Substitutions in a minibinder against a HAD family hydrolase

The target is a HAD family hydrolase from Sulfolobales.

Target sequence: MKYAVWIDGVILKIDLTDILYNIYKGTPITDIPITTETFEDWKELLNIRDEIYLLSPYDEKTTKEIVNKLELNFPFISNNGKTKPSKAPYEELFRRTNWDPLNVITIGSSPLDLLSARFYDSRIKVVCIERFRDCSRYSPYLISKDMSSLINSLRRLRKI

Starting binder sequence: MKKIKNYEDFKAFESKLEDAFGNNPKKLVKVFEEFVSESDDDDDEARGATFDIQQLFKEIIAFMEEMGDDDGDEIAKEFEKIMKKAR

Computed backbone of the complex, before any changes:
């Protein structure tokens, strides 16, 4: 399997859903809140030995600073004008990687993450970590309460 | 428009849903009506694609309701009318 992982709401302790949806609808918001505070279990992600690509709602400069501070040694897609729920992050991901969407698991925490993936290709397996929001109404491939539970579930499904 | 029979047809429709959602959410109903009218219920691939598109549309509605988007209630009502007629 190949893994596309949103940094916000999965690694970073921040819910950008309201702000990013308002930007997507055309509200003139220029300041997206930034944090480097992480969930305590975020490092459980490193138990995934398969390829990981990060997805970021932030521009390249900001994303690079965050990734460097957290010592994340993964490639990333940054916001180049459009981000979730637009399909643009996944268009860029698949263009760079040439991955097969049927072999991709994407990990997010927001309805924007799920919609973004599904607007690109609804066959992508969308995993939701309920950090901030109830995921059940969006029928993701897998729902987990935290990263440890997510990793355990992926092992049981033989995805990792 | 041709019946949806393969991944290319299905992906084109996902793009139409995104475009409507991003530019004018009230167009979502029209896009979905088009999808239902062009679906081939006798094809296993088309039945799978129909289910996936219905789920995507429900997810859009659920998201608009969660965000308090005024268009969501109207779109949900129209979706139910379409589903009642599409038997």
């Amino acid at each position: 399997m190949k893994y596309a992982v949103w940094i916000d709401g999965v690694i970073l302790k921040i819910d950008l859903t309201d702000i990013l949806y308002n930007i997507y609808k055309g509200t003139p918001i220029t300041d997206i809140p930034i944090t480097t505070e992480t969930f305590e279990d975020w490092k459980e992600l490193l138990n995934i030995r398969d390829e990981i690509y990060l997805l970021s709602p932030y521009d390249e400069k900001t994303t690079k600073e965050i990734v460097n501070k957290l010592e994340l040694n993964f490639p990333f897609i940054s916001n180049n004008g459009k981000t979730k729920p637009s399909k643009a992050p996944y268009e860029e991901l698949f263009r760079r990687t040439n991955w097969d969407p049927l072999n991709v698991i994407t990990i997010g925490s927001s309805p924007l993450d799920l919609l973004s993936a599904r607007f690109y290709d609804s066959r992508i397996k969308v995993v939701c970590i309920e950090r901030f929001r109830d995921c059940s109404r969006y029928s993701p491939y897998l729902i987990s309460k935290d990263m440890s539970s997510l990793i355990n579930s992926l092992r049981r499904l033989r995805k990792i | 428009m041709k019946k949806i029979k393969n991944y290319e047809d299905f992906k084109a429709f996902e793009s139409k849903l995104e475009d409507a959602f991003g530019n004018n959410p009230k167009k979502l109903v029209k896009v979905f009506e088009e999808f239902v009218s062009e679906s081939d219920d006798d094809d296993d691939e088309a039945r799978g694609a129909t289910f996936d598109i219905q789920q995507l549309f429900k997810e859009i509605i659920a998201f608009m309701e969660e965000m308090g988007d005024d268009d969501g209630d109207e779109i949900a009502k129209e979706f139910e009318k379409i589903m009642k007629k599409a038997r």

All structures and binding outcomes described here are computational predictions, not measurements.

1. The first step changes binder tyrosine 7 to asparagine, leucine 17 to arginine and glycine 22 to phenylalanine. Tyr7 hydrogen-bonds to target Asp121, while Leu17 and Gly22 graze target Phe119 and Tyr24, respectively. Predicted binding is reduced, so the starting design remains the parent sequence. Phe22 reaches target Tyr24, Pro85 and Ser86, but the Asp121 bond disappears and the binder shifts, possibly to accommodate the new ring.

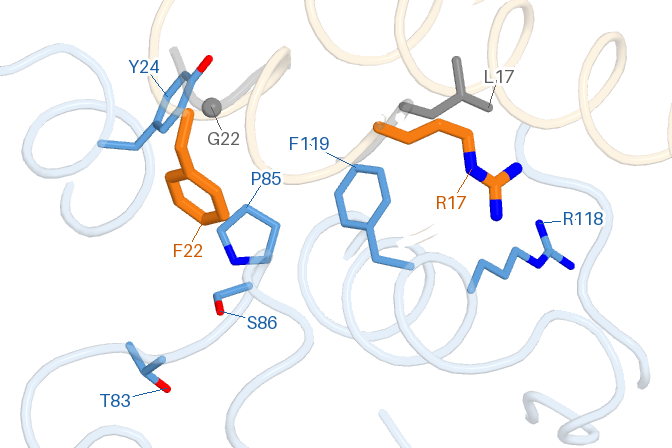
Binder glycine 22 to phenylalanine and leucine 17 to arginine (old side chains gray, new orange), near target Tyr24 and Phe119 (blue). The close-ups each come from a single predicted structure, whose polar contacts are dashed; the description keeps to bonds found in a majority of the models.

2. Binder phenylalanine 10 goes to valine, glutamate 18 to isoleucine and glycine 22 to serine. Phe10 rests against target Ser122, and Glu18 hydrogen-bonds to target Ser86 and the Lys87 backbone. The variant underperforms in silico and is dropped. Ser22 bonds to target Tyr24, which apparently cannot offset losing the Phe10 contact and both Glu18 bonds.

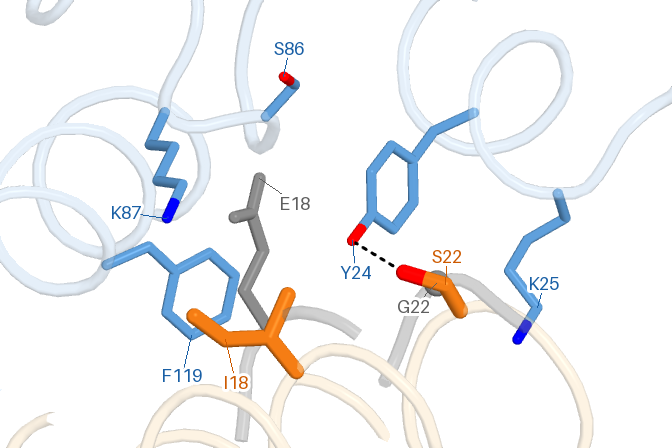
Glutamate 18 to isoleucine and glycine 22 to serine, near target Tyr24, Ser86 and Lys87.

3. A single substitution, glutamate 18 to leucine, again replaces the binder's partner for target Ser86 and Lys87. Predicted binding is weaker, and the parent stands. Leucine still touches target Lys87 and Phe119, but its side chain cannot hydrogen-bond, suggesting that this site needs an acceptor.

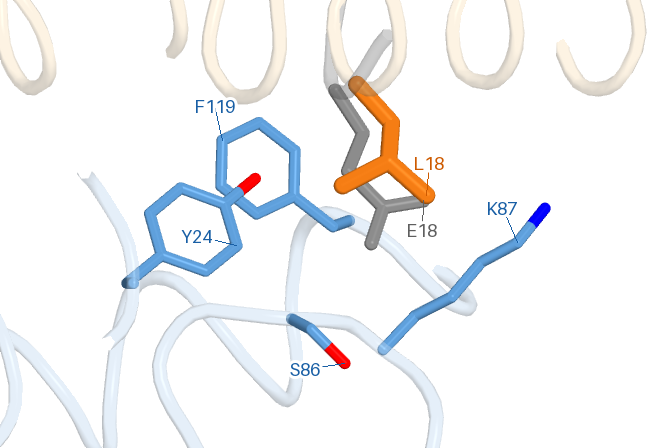
Glutamate 18 to leucine, beside target Ser86, Lys87 and Phe119.

4. This step takes binder tyrosine 7 to glutamate, glutamate 14 to glutamine and glutamate 65 to methionine. The original residues bond to target Asp121, Ser122 and Arg137, respectively. Predicted binding is essentially unchanged, and nothing is kept. Gln14 removes a negative charge near target Asp121, but Glu7 introduces another. A salt bridge forms with target Arg123 as the one with Arg137 vanishes, so the effects may cancel.

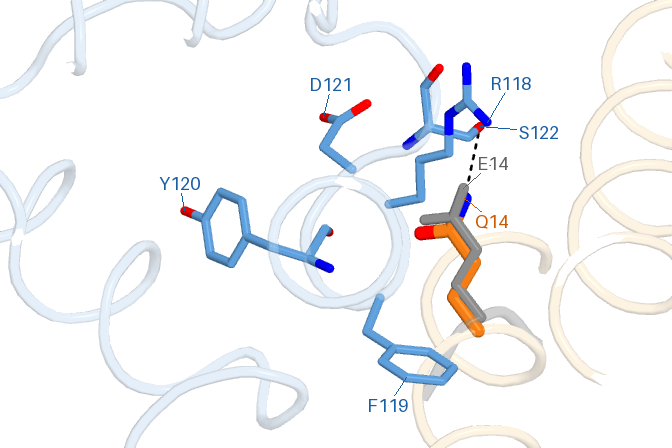
Glutamate 14 to glutamine, beside target Asp121 and Ser122.

5. Binder glycine 22, at the edge of target Tyr24, changes to glutamine, and threonine 50, without a steady target partner, to valine. The variant roughly matches the parent in silico and is set aside. Gln22 lies against target Tyr24 and bonds to its backbone, without evident benefit here.

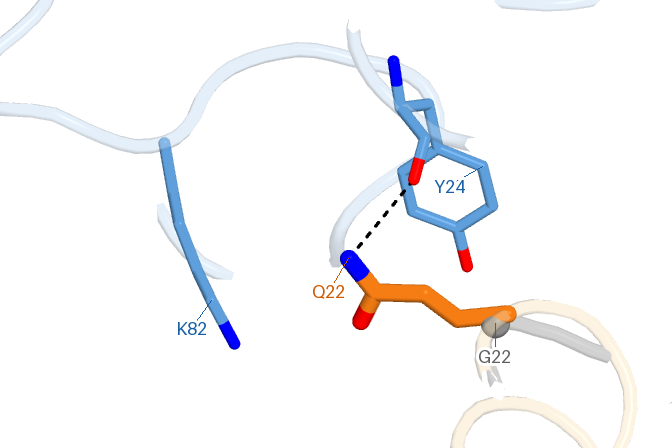
Glycine 22 to glutamine, with target Tyr24 and Lys82.

6. Binder glutamate 59 and isoleucine 60 both change to phenylalanine. Glu59 forms a salt bridge with target Arg118, and Ile60 touches target Phe119. Predicted binding is reduced, and both are discarded. The rings add hydrophobic contacts around target Leu115, but their bulk, or leaving Arg118 without this polar partner, may cost more.

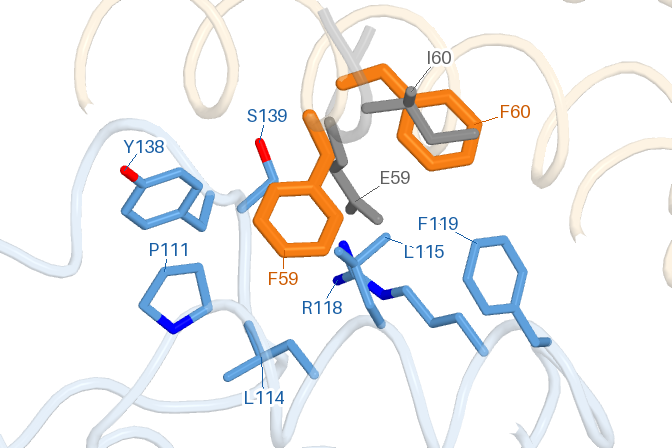
Glutamate 59 and isoleucine 60 to phenylalanine, near target Leu115, Arg118 and Phe119.

7. Next come binder leucine 17 to glutamate and glutamate 66 to lysine. Leu17 skims target Phe119, while Glu66 pairs with target Arg133 and hydrogen-bonds to Tyr138. Predicted binding is far weaker, and the parent stays. No reliable bound arrangement emerges, so contacts cannot explain the loss. Repulsion from Arg133 and an acid beside Phe119 are both plausible causes.

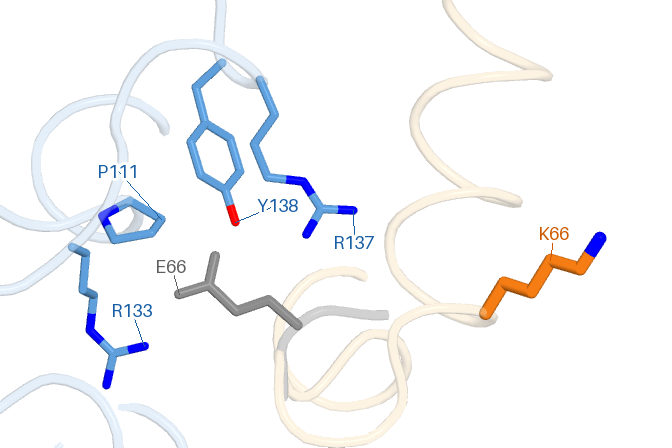
Glutamate 66 to lysine, overlaid on the parent's pose near target Arg133 and Tyr138.

8. Binder glutamate 18 changes to aspartate, glycine 22 to glutamine and phenylalanine 57 to methionine. Glu18 bonds to target Ser86 and Lys87, Gly22 grazes target Tyr24, and Phe57 makes no lasting target contact. The variant outperforms in silico and becomes the parent sequence. The shorter acid keeps the Lys87 backbone bond and joins Gln22 in bonding to Tyr24. Gln22 brings no evident gain in step 5, which hints at a role for aspartate, although no substitution is isolated.

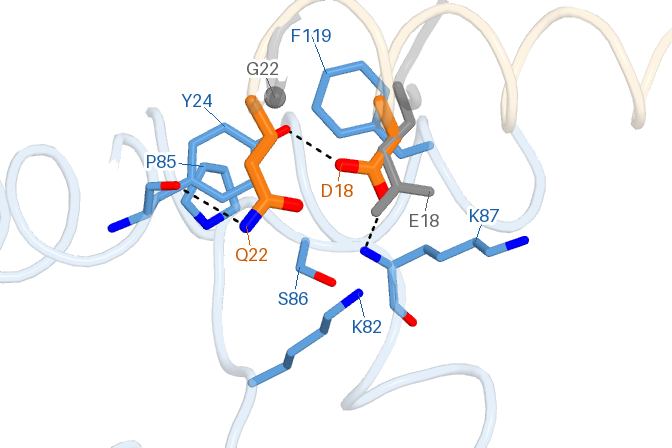
Glutamate 18 to aspartate and glycine 22 to glutamine, near target Tyr24 and Lys87.

9. This step converts binder aspartate 18 to methionine and leucine 56 to lysine. The aspartate links target Tyr24 and Lys87, and Leu56 lies against target Arg118 and Phe119. With predicted binding reduced, neither is retained. Both new residues keep only the Phe119 contact. Lost hydrogen bonds and a positive charge near Arg118 could each contribute.

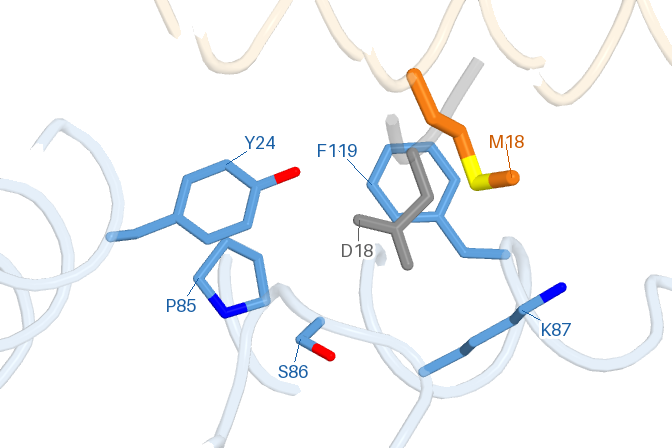
Aspartate 18 to methionine, with target Tyr24, Lys87 and Phe119.

10. Binder tyrosine 7, now bonded to target Asp121 and Ser122, changes to isoleucine. Predicted binding is about the same, and tyrosine stays. Ile7 keeps only the contact with target Arg123, so the tyrosine's hydrogen bonds appear dispensable.

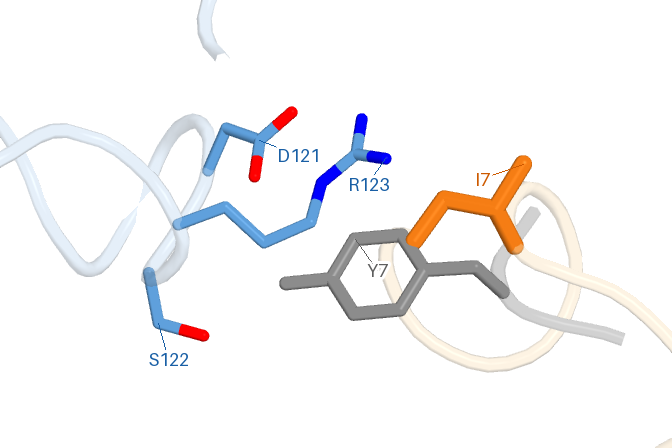
Tyrosine 7 to isoleucine, beside target Asp121, Ser122 and Arg123.

11. Binder lysine 11 goes to glutamate, leucine 17 to alanine and aspartate 18 to glutamate. Lys11 brushes target Tyr120 and Asp121, Leu17 now rests on target Phe119, and the aspartate holds target Tyr24 and Lys87. The combination underperforms in silico and is dropped. Glu11 puts like charge near Asp121, Ala17 scarcely reaches Phe119, and Glu18 loses the Tyr24 bonds. Any of these might account for the decline.

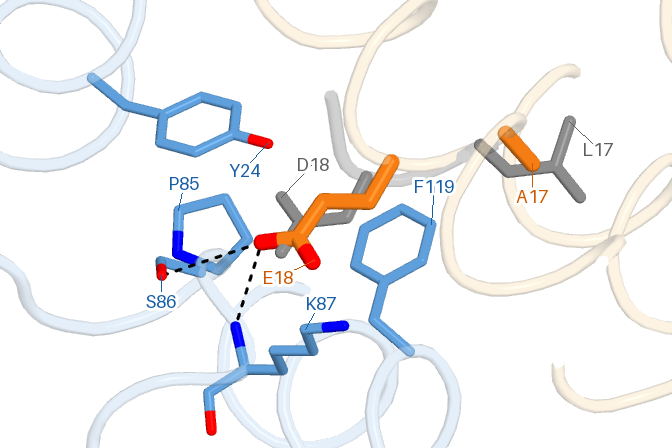
Aspartate 18 to glutamate and leucine 17 to alanine, near target Tyr24 and Phe119.

12. Binder glutamate 59, salt-bridged to target Arg118 and touching Tyr138, changes to glutamine. Predicted binding is improved, giving a new parent sequence. Gln59 hydrogen-bonds to Arg118 and still meets Tyr138. The contacts do not readily explain the gain, but a neutral amide may be cheaper to bury while keeping the polar link that phenylalanine lacks.

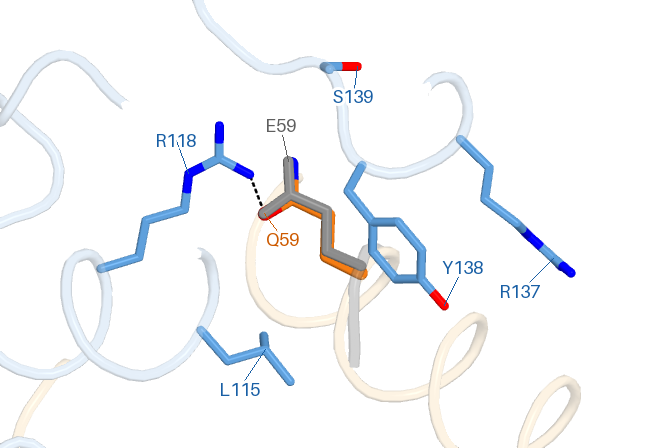
Glutamate 59 to glutamine, with target Arg118 and Tyr138.

13. Binder glutamate 14 goes to leucine and aspartate 41 to lysine. Glu14 touches target Phe119 and bonds to Ser122, close to the acidic Asp121, while binder Asp41 sits in a loop without steady target contact. Predicted binding is stronger, and both substitutions are carried forward. Leu14 lies against Phe119 and Asp121, binder Lys11 gains a salt bridge to Asp121, and binder Asp52 bonds to Ser122. Relief of repulsion may help, but glutamine offers that too in step 4 without a net gain, so hydrophobicity or Lys41 may also matter.

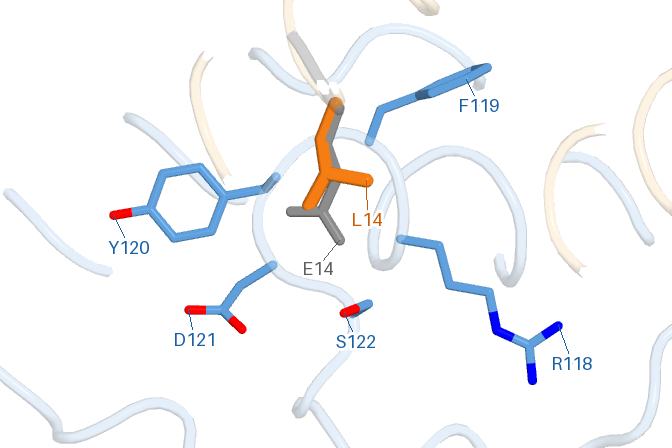
Glutamate 14 to leucine, beside target Phe119, Asp121 and Ser122.

14. This step changes binder serine 15 to glycine, phenylalanine 63 to leucine and alanine 86 to leucine. Ser15 bonds to target Lys87, Phe63 sits among target Thr17, Tyr21, Pro111, Leu112, Leu115 and Tyr138, and binder Ala86 has no regular target partner. Predicted binding is effectively unchanged, and the parent stands. The Ser15 bond is lost, but Leu63 keeps all its neighbors except Thr17, perhaps preserving enough packing.

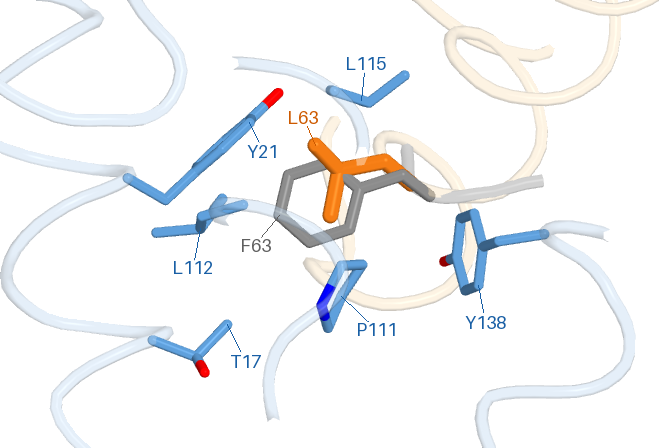
Phenylalanine 63 to leucine, among target Tyr21, Leu112 and Leu115.

15. Binder methionine 67, which touches target Thr17, Asp18 and Tyr21, changes to tryptophan. The variant underperforms in silico, so methionine remains. Trp67 loses Thr17, and the bridge from binder Lys11 to target Asp121 also disappears. A large rigid ring probably fits this surface less well than a flexible chain.

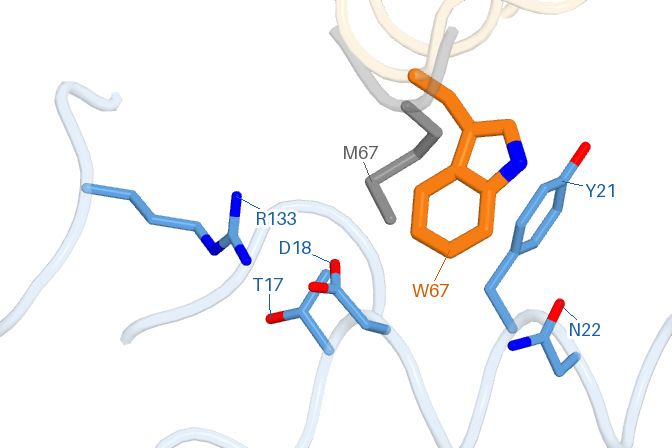
Methionine 67 to tryptophan, near target Thr17, Asp18 and Tyr21.

16. Binder phenylalanine 63, in the hydrophobic patch around target Leu112, now changes to leucine alone. Predicted binding hardly moves, and Phe63 is retained. Leucine covers most of the same patch while binder Ala62 gains contact with target Tyr138, suggesting that an aromatic ring is optional.

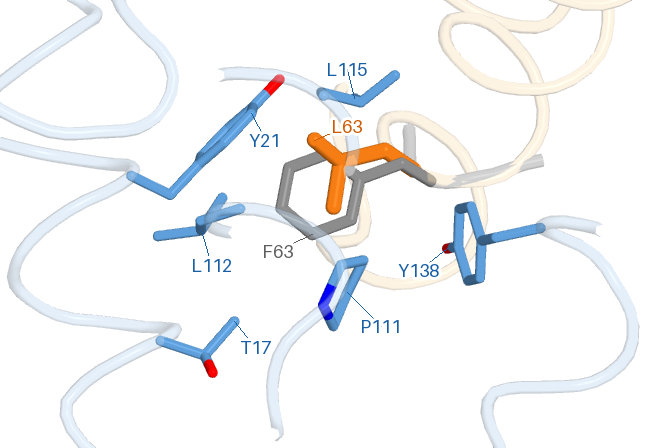
Phenylalanine 63 to leucine, with target Pro111, Leu112 and Tyr138.

17. Binder leucine 14 goes to phenylalanine, aspartate 18 to glutamate and glutamate 66 to phenylalanine. Their target partners include Phe119, Tyr24 and Arg133, respectively. Predicted binding is weaker, and the parent is kept. Glu18 still bonds to target Tyr24 and Lys87, but Phe66 merely touches Arg133, and binder Lys11 loses its bridge to target Asp121. The missing Arg133 charge pair is one plausible cause, though it is not isolated.

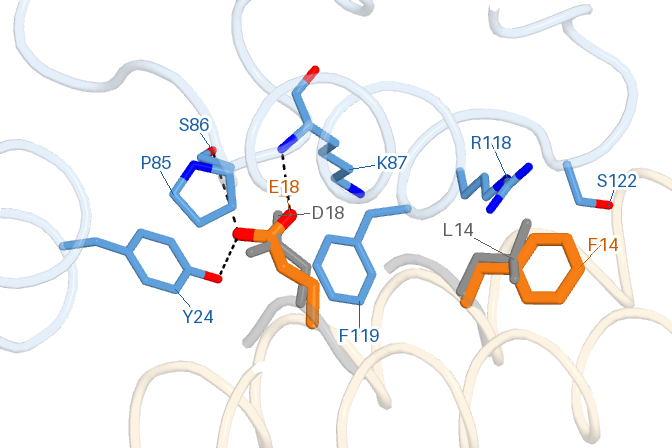
Aspartate 18 to glutamate and leucine 14 to phenylalanine, near target Tyr24 and Phe119.

18. Binder glycine 48, without steady target contact, changes to glutamate, and phenylalanine 63, in its hydrophobic patch, to leucine. The variant performs much like the parent in silico and is not adopted. Glu48 finds no target partner, and Leu63 again meets target Tyr21, Pro111, Leu112 and Leu115, apparently an adequate replacement.

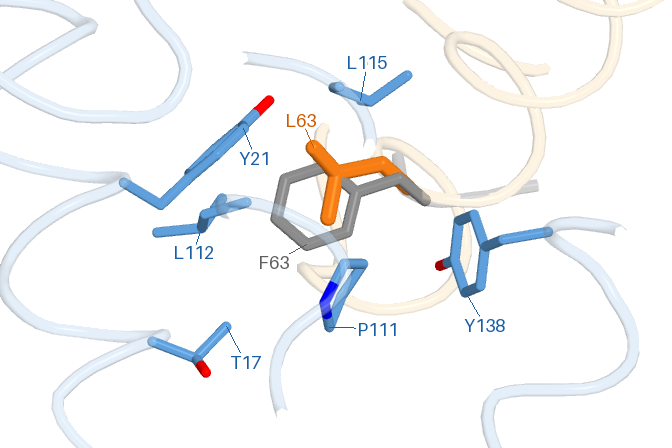
Phenylalanine 63 to leucine, near target Tyr21, Pro111 and Leu115.

The best design comes from step 13 and carries Leu14, Asp18, Gln22, Lys41, Met57 and Gln59. Its interface is confidently modelled, and its predicted binding is far stronger than that of the starting design.

Final binder sequence: MKKIKNYEDFKAFLSKLDDAFQNNPKKLVKVFEEFVSESDKDDDEARGATFDIQQLMKQIIAFMEEMGDDDGDEIAKEFEKIMKKAR

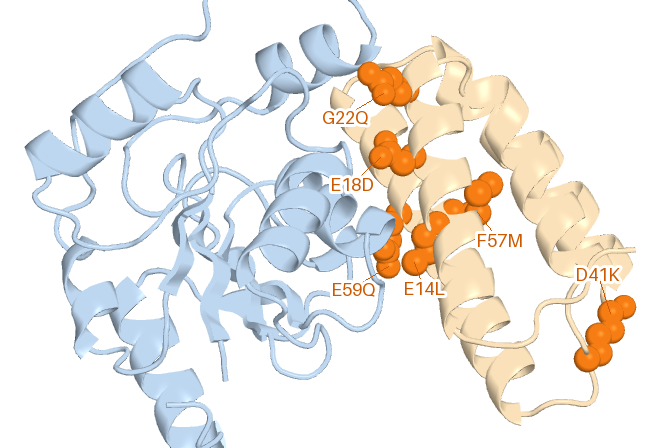
The final complex, with the target pale blue, the binder pale orange and substituted side chains as orange spheres.

The predictions favor a hydrophobic face, built from the binder's first and third helices, with polar contacts around it. Binder Leu14, Leu17, Phe21, Leu56 and Ile60 gather around target Phe119. Binder position 63 accepts phenylalanine or leucine against target Leu112 and Leu115, while position 67 prefers methionine to tryptophan.

Among the polar sites, binder position 18 favors a hydrogen-bond acceptor for the target Lys87 backbone, and does best as aspartate accompanied by Gln22, both engaging target Tyr24. Binder position 59 favors neutral glutamine beside target Arg118. Binder Glu66 appears worth keeping opposite target Arg133, whereas position 7 tolerates losing its hydrogen bonds.

The predictions argue against hydrophobic residues at binder position 18. With less certainty, because these substitutions come in combinations, they also disfavor charge at 17, paired aromatic rings at 59 and 60, an acid at 11, and lysine at 56 or 66 facing the target's arginines.